Designing a minibinder against a DsbA family protein from Blastomonas marina

The site on this DsbA family protein from Blastomonas marina poses a mixed chemical problem. Its helices and loops expose alanine, leucine and methionine close to glutamate, lysine and arginine, so a binder has to cover nonpolar surface while leaving the charged groups with water or a polar partner.

The target sequence: MMLKQITAAFAAVLAIGAAPPQSKNFVTNVTRTATGSHLIGNPEAKDTLVEFVSYTCGHCAAFEREGAELMKAQYVATGRMKFEVRHRVLNVVDMTVATGVHCLPTAKFFTAHSAMLRSQDKWLAKASSATASQQARWKAGTPRDKMRAVASDIGLYDMLVRHGLSRSQLDNCFGDPAVYQPITDQTAAASKRGINGTPTFELNGVRLAAITARDVLFVLENAIKR

The starting minibinder, 85 residues long: MIEELKREILELIDEINGDEDKSARVFIRKVRLDGDDNPYIVIAISYLDDDDPFDYEFKVFIIDAENPTEEELREIIRELRRLNR

Predicted starting complex, target first:
């Protein structure tokens, strides 16, 4: 079935003067914005989809598993749309994961972002089963103390070391307001606009009712020019 | 030679997507780009290891549906073979 449909897609068209093949693929074009959010795609694209995300939100994990790759392949890679991730932090576990991912180089953000959401059930289970003693440490001390305790309890150090960070680099990021304050500011800005649940999607600044992969992709199919 | 390379790509995609035990998946779609009636093929390959969520790769190729180059097709074949796991 699929093989015959794909073969037909390769069929020659009787077009003369077809444009040269595009060599550029925009899924590798990642930038950190002035407010510390992360943007992927064609800088010249007219349309931007924003996702307000929490790493501890089950629906955010579901979108990442079910829709994010299709959205990126069809709209971002082709240069038809930019995609921006903004944080809406719901709790200290979310904050810790977000800070740890921000410790990575900009070019690695979307890979690590996807990995954390797609594996949410594994590390979130450790947070959900935390003892009273562990939870007390999550509330005690400096932001660095709290985030180090969370990172240890959910296994975040082991996960992010595989992406080239040392434990000391992560500890420095947890203690550095330049790393975590933009995440706090994004959350405050989202709350100020009445964004209190995740995921929340905005297309060109217009909030969508859609939150599932199917519904978001349906909106994009009708809104984004070919 | 181009047609043989296209056939190999389609066979690799079918092998990957037809096996539920593989960690790789392939998305393929015909698209038209902004202001261009010429059709393009998007081929996206993802790999996610069940045991290591950071062993994750996502690669996208965009080729001219009617006039792909041999070099592009060979690169796609190379990546499909590498990620066919």
């Amino acid at each position: 079935m699929m093989l015959k449909q794909i073969t037909a897609a390769f069929a020659a068209v009787l077009a003369i003067g077809a444009a040269p093949p595009q060599s550029k693929n925009f899924v590798t074009n990642v930038t950190r914005t002035a407010t510390g959010s992360h943007l992927i795609g064609n800088p010249e694209a007219k349309d931007t989809l924003v996702e307000f995300v929490s790493y501890t939100c089950g629906h955010c994990a579901a979108f990442e598993r079910e829709g994010a790759e299709l959205m990126k392949a069809q709209y971002v890679a082709t240069g038809r749309m930019k995609f921006e991730v903004r944080h809406r932090v719901l709790n200290v576990v979310d904050m810790t994961v977000a800070t740890g991912v921000h410790c990575l180089p900009t070019a690695k953000f979307f890979t690590a972002h996807s990995a954390m959401l797609r594996s949410q059930d594994k590390w979130l289970a450790k947070a959900s089963s935390a003892t009273a003693s562990q939870q007390a440490r999550w509330k005690a001390g400096t932001p660095r103390d709290k985030m180090r305790a969370v990172a240890s309890d959910i296994g975040l150090y082991d996960m992010l070391v595989r992406h080239g960070l040392s434990r000391s680099q992560l500890d420095n990021c947890f203690g550095d307001p330049a790393v975590y304050q933009p995440i706090t500011d994004q959350t405050a800005a989202a709350s100020k606009r009445g964004i209190n649940g995740t995921p929340t999607f905005e297309l060109n600044g217009v909030r969508l009712a859609a939150i599932t992969a199917r519904d978001v992709l349906f909106v994009l199919e009708n809104a984004i020019k070919r | 030679m181009i047609e043989e390379l296209k056939r190999e790509i389609l066979e690799l995609i079918d092998e990957i997507n037809g096996d539920e035990d593989k960690s790789a998946r392939v998305f393929i779609r015909k698209v038209r780009l902004d202001g261009d009636d010429n059709p393009y093929i998007v081929i996206a390959i993802s790999y996610l290891d069940d045991d290591d969520p950071f062993d994750y790769e996502f690669k996208v190729f965009i080729i001219d549906a009617e006039n792909p180059t041999e070099e592009e097709l060979r690169e796609i074949i190379r990546e499909l073979r590498r990620l066919n796991r």

All structures and outcomes here are computed rather than measured, with each effect judged by comparing predicted interfaces. Each trial mutates the best design so far, called the parent. Mutations are always in the binder, and target residues are identified as such.

1. Y40H+V60A scores below the starting design, which remains the parent. V60, on the third strand, lies against target V27, A73 and A77 and makes a backbone hydrogen bond to target N25. Alanine only grazes this patch, H40 finds no stable partner, and the binder shifts. Lost nonpolar contact at position 60 is a plausible cause, though the two mutations are not separated.

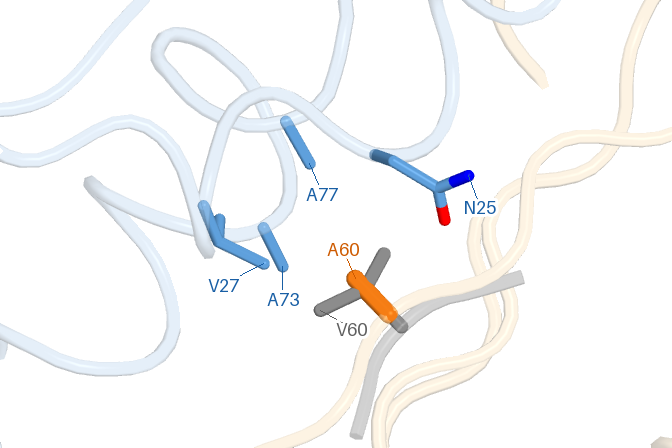
V60A beside target N25, V27, A73 and A77, with the old side chain in gray, the new one in orange and target residues in blue. Dashes in these pictures mark polar contacts in a single prediction; the text follows the consensus of the predictions, so the two can differ.

2. With R29Q+I63N, computed binding goes down sharply. In the parent, R29 on the first strand hydrogen-bonds to target Q74, and I63 on the third rests against target F10. The variant cannot be placed reliably on the target, so there are no new contacts to show which loss matters.

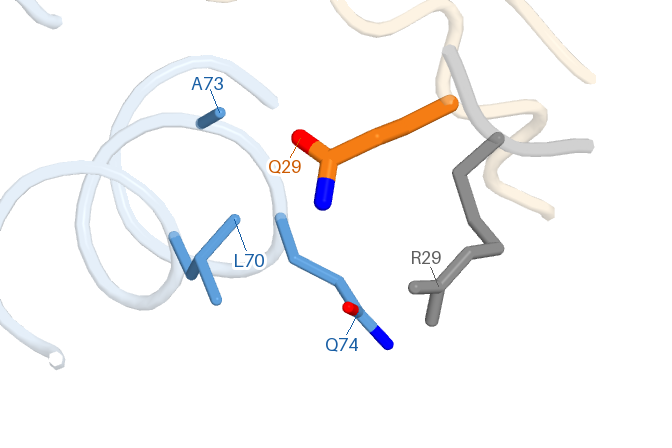
R29Q near target L70, A73 and Q74, with the variant laid onto the parent's pose.

3. L33I+Y40A is a better predicted binder and becomes the parent. Loop residue 33 still touches target T78, while alanine on the second strand replaces a tyrosine that only brushed target A19 to Q22. The binder resettles, bringing F27 against target E69 and R29 against target L70, and giving up contacts with target I6 and F10. The gain may come from this repositioning, but neither mutation can be credited alone.

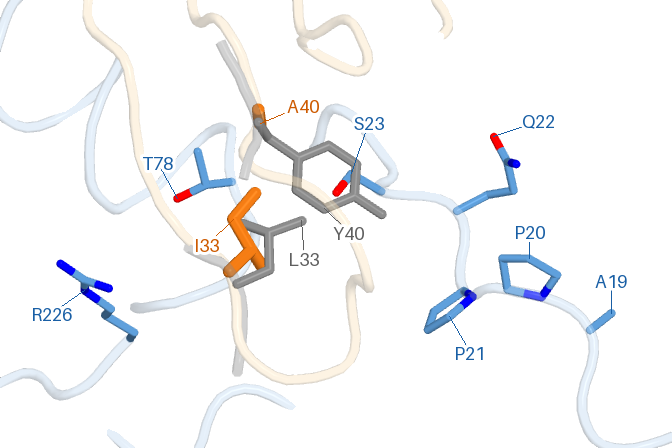
L33I+Y40A with target A19 to S23, T78 and R226.

4. I33M+F58H scores far below the new parent. I33 had contacted target T78, and F58, on the third strand, had lain against target E69 and K72. No dependable pose emerges for the variant. Histidine is smaller and more polar than phenylalanine and may cover the aliphatic parts of those charged side chains less well, although methionine could also contribute.

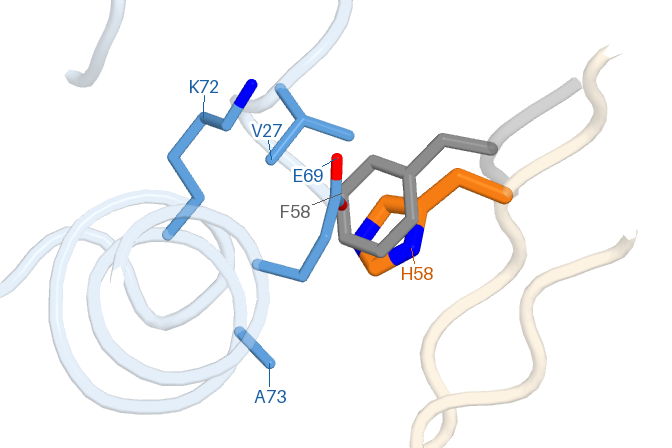
F58H among target V27, E69, K72 and A73.

5. I33D+F54A leaves computed binding about level, and the parent is kept. D33 leaves target T78 and only skims target S23. In its loop, F54 had touched target A115, M116, M159 and R162; in a shifted pose, alanine keeps the last two and adds a backbone hydrogen bond to target H163. That bond may offset the lost packing, and the ring appears dispensable here.

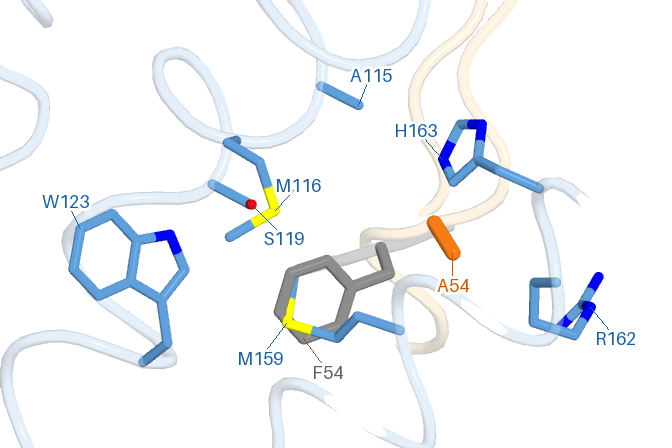
F54A with target A115, M116, M159, R162 and H163.

6. I33Q+D50Q makes a poorer predicted binder. Glutamine at 33 has only glancing contact with target S23 and T78, and position 50 stays at the fringe of target K122. The binder moves, so that D34 trades target R226 for hydrogen bonds to target N42 and T78, and R29 leaves target L70. Since the previous trial tolerated aspartate at 33, polarity there is not a sufficient explanation.

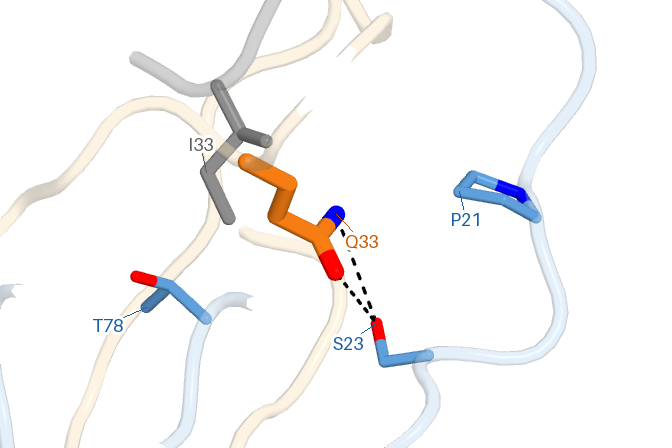
I33Q near target P21, S23 and T78, with the parent laid onto the new pose.

7. For P53S+Y56W, computed binding goes down steeply. The parent's Y56 hydrogen-bonds to target E69 and lies along target S114, A115 and R118. Tryptophan keeps the bond but sits against target T111 and S114, while serine loses proline's contact with target S119. The salt bridge from binder D52 to target R162 also disappears as the pose changes. A bulkier ring, a more flexible loop, or both could be responsible.

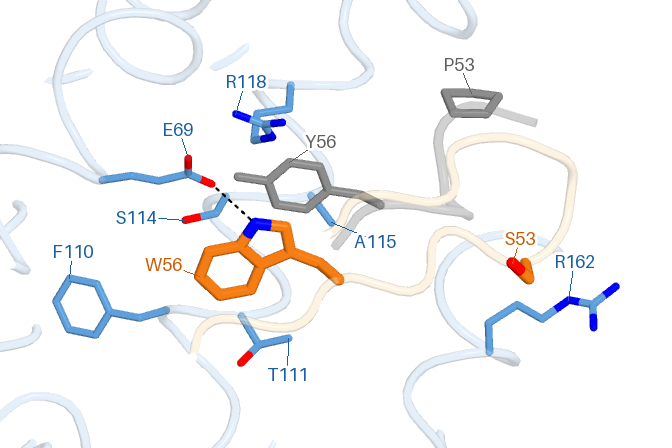
P53S+Y56W with target E69, T111, S114, A115, R118 and R162.

8. F58H+I62E is a much poorer predicted binder, and its placement is too uncertain to interpret. Both mutations make the third strand more polar, where F58 had met target E69 and K72 and I62 had covered target N25, A77 and T78. Burying a carboxylate there would probably be costly. F58H has now appeared in two large losses, which casts suspicion on it without isolating it.

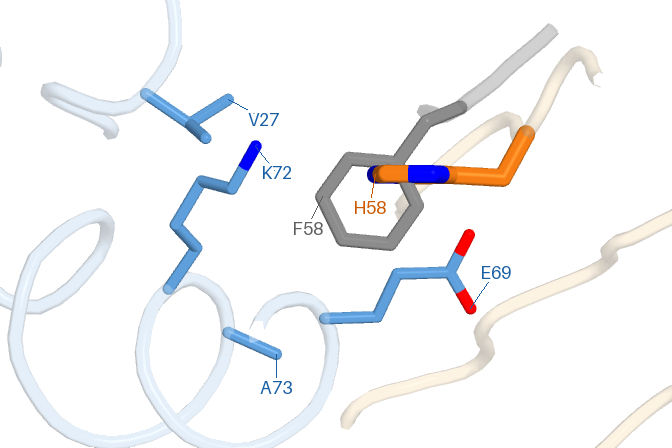
F58H near target V27, E69, K72 and A73, with the variant laid onto the parent's pose.

9. V42I+S46Y scores far below the parent. On the second strand, isoleucine retains valine's contact with target A73 and also reaches target T78. Tyrosine leans on target E69 but lacks the hydrogen bond that serine made to it, and binder F27 and R29 lose target E69 and L70, respectively. A short hydroxyl side chain probably suits this carboxylate better than a large ring does.

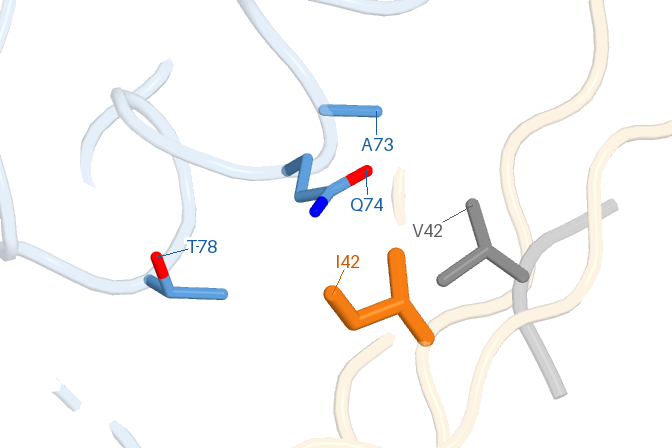
V42I beside target A73, Q74 and T78.

10. F54I+Y56H sends computed binding down by a wide margin. In the altered pose, I54 touches only target R162 and H56 only target R118, with the hydrogen bond from 56 to target E69 gone. A new bond from R29 to target Q74 does not make up the difference. Because alanine at 54 was tolerated in trial 5, losing Y56 is the likelier cause, though branched isoleucine may carry its own cost.

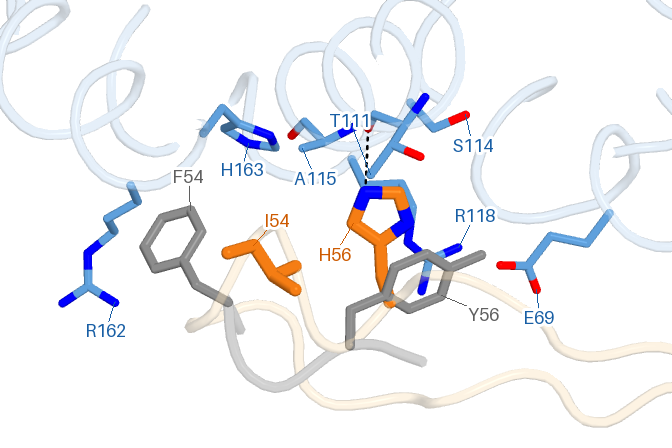
F54I+Y56H with target E69, S114, A115, R118 and R162, with the parent laid onto the new pose.

11. F27Y+S46Y is a far poorer predicted binder than the parent. Residue 27 moves from target E69 to target L70, A73 and Q74, hydrogen-bonding to the last. Y46 again replaces serine's bond to target E69 with simple contact, and in the displaced binder R29 and V60 lose target L70 and A73, respectively. The mutation shared with trial 9, S46Y, is the natural suspect.

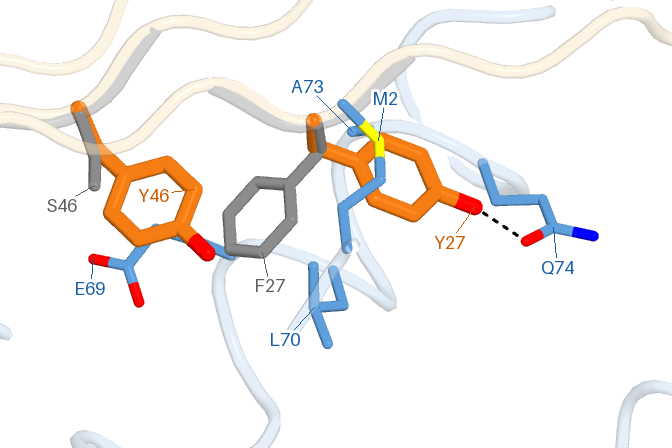
F27Y+S46Y near target E69, L70, A73 and Q74, with the parent laid onto the new pose.

12. With R29T+F58K, computed binding goes down heavily, and no trustworthy pose is found. The mutations shorten the side chain that touched target L70 and remove the ring beside target E69 and K72. Lysine could in principle pair with that glutamate, but it would also approach a like charge. All three variants lacking F58 have lost a defined pose, suggesting that this ring helps seat the binder.

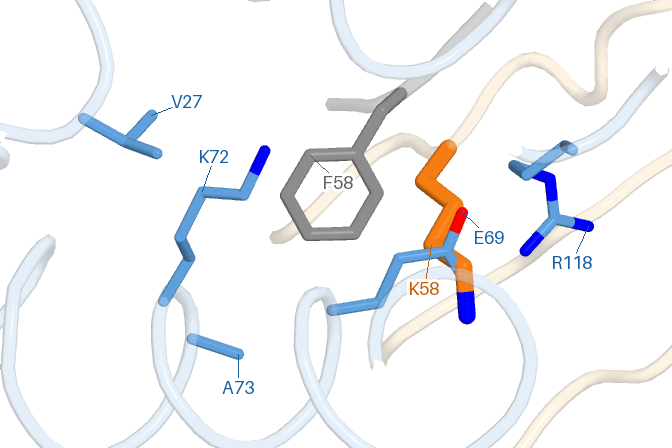
F58K near target E69, K72, A73 and R118, with the variant laid onto the parent's pose.

13. D37E+F54Y scores above the parent, and both mutations are carried forward. Residue 37 has no persistent target contact before or after. Tyrosine at 54 stays against target M159 and R162 but gives up target A115 and M116. These contacts do not explain the improvement.

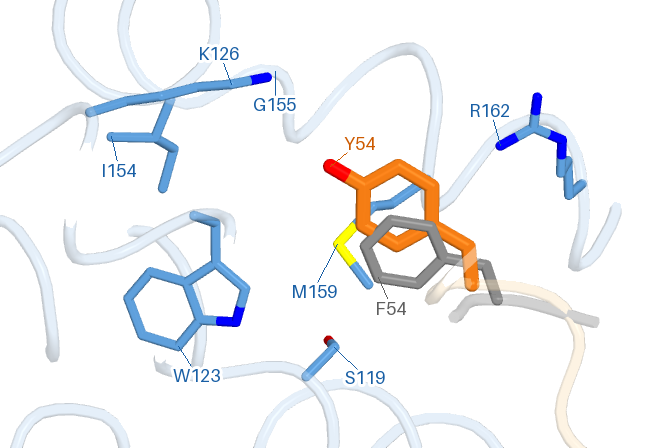
F54Y with target S119, W123, M159 and R162.

14. With L48E+Y54L, computed binding goes up, and this variant becomes the parent. L48 had simply rested against target R118, whereas glutamate forms a salt bridge with it. Leucine at 54 exchanges target M159 and R162 for a largely nonpolar patch of target A112, A115, M116, L160 and H163. Nearby, binder D52 gains a hydrogen bond to target H163, and P53 reaches target M159. Charge pairing and a closer hydrophobic fit may both contribute.

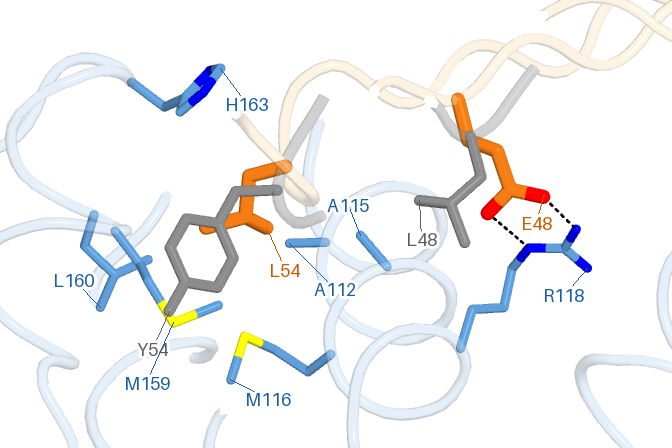
L48E+Y54L with target A112, A115, M116, R118, M159, L160 and H163.

15. D34Y+E72N scores about the same as the parent and is not kept. D34 had a backbone hydrogen bond to target R226; tyrosine instead bonds to the backbones of target E44 and T78 and contacts target G79 and R80. Binder residue 72, in the second helix, has no lasting contact either way. Binder V42 and I62 lose target A73 and A77, respectively, so gains and losses may cancel.

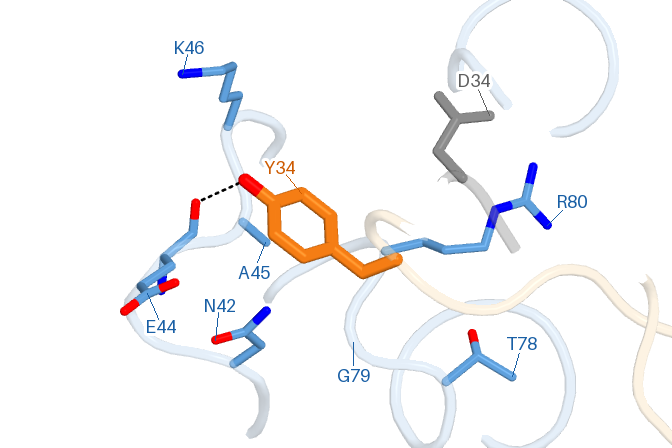
D34Y near target E44, T78, G79 and R80, with the parent laid onto the new pose.

The best design overall comes from trial 14 and carries L33I+D37E+Y40A+L48E+F54L relative to the start. It is a far better predicted binder than the starting design, and its interface is modelled with confidence.

The final sequence: MIEELKREILELIDEINGDEDKSARVFIRKVRIDGDENPAIVIAISYEDDDDPLDYEFKVFIIDAENPTEEELREIIRELRRLNR

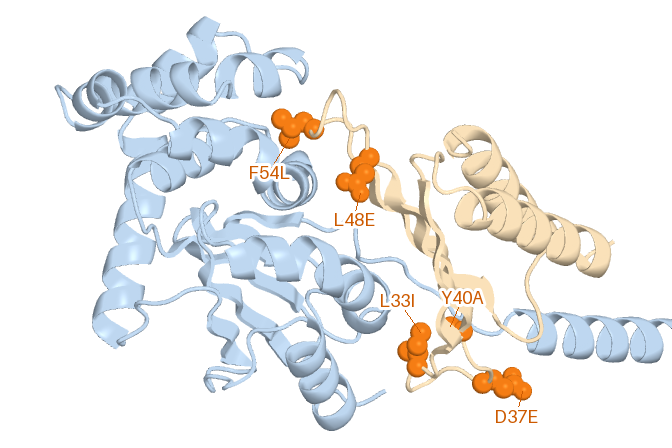
The whole final complex, with the target in pale blue, the binder in pale orange and side chains that differ from the start as orange spheres.

The predictions favor a binder whose strands present nonpolar side chains to the target stretch from E69 to T78. Binder F27, V42, F58, V60 and I62 supply that face, with I33 alongside. Target E69 also takes hydrogen bonds, and the preferred partners are a small serine at binder position 46 and a tyrosine at 56. In the loop between them, the best combination is glutamate at 48 opposite target R118, proline at 53, and leucine at 54 against target A115, M116 and L160, although position 54 accepts some variety.

The changes to avoid, by the same predictions, are polar or charged replacements for F58, a bulky ring at 46, tryptophan or histidine at 56, and trimming V60. Every mutation was made alongside another, so these preferences are inferences, firmest where different pairs agree, as they do at 46 and 58.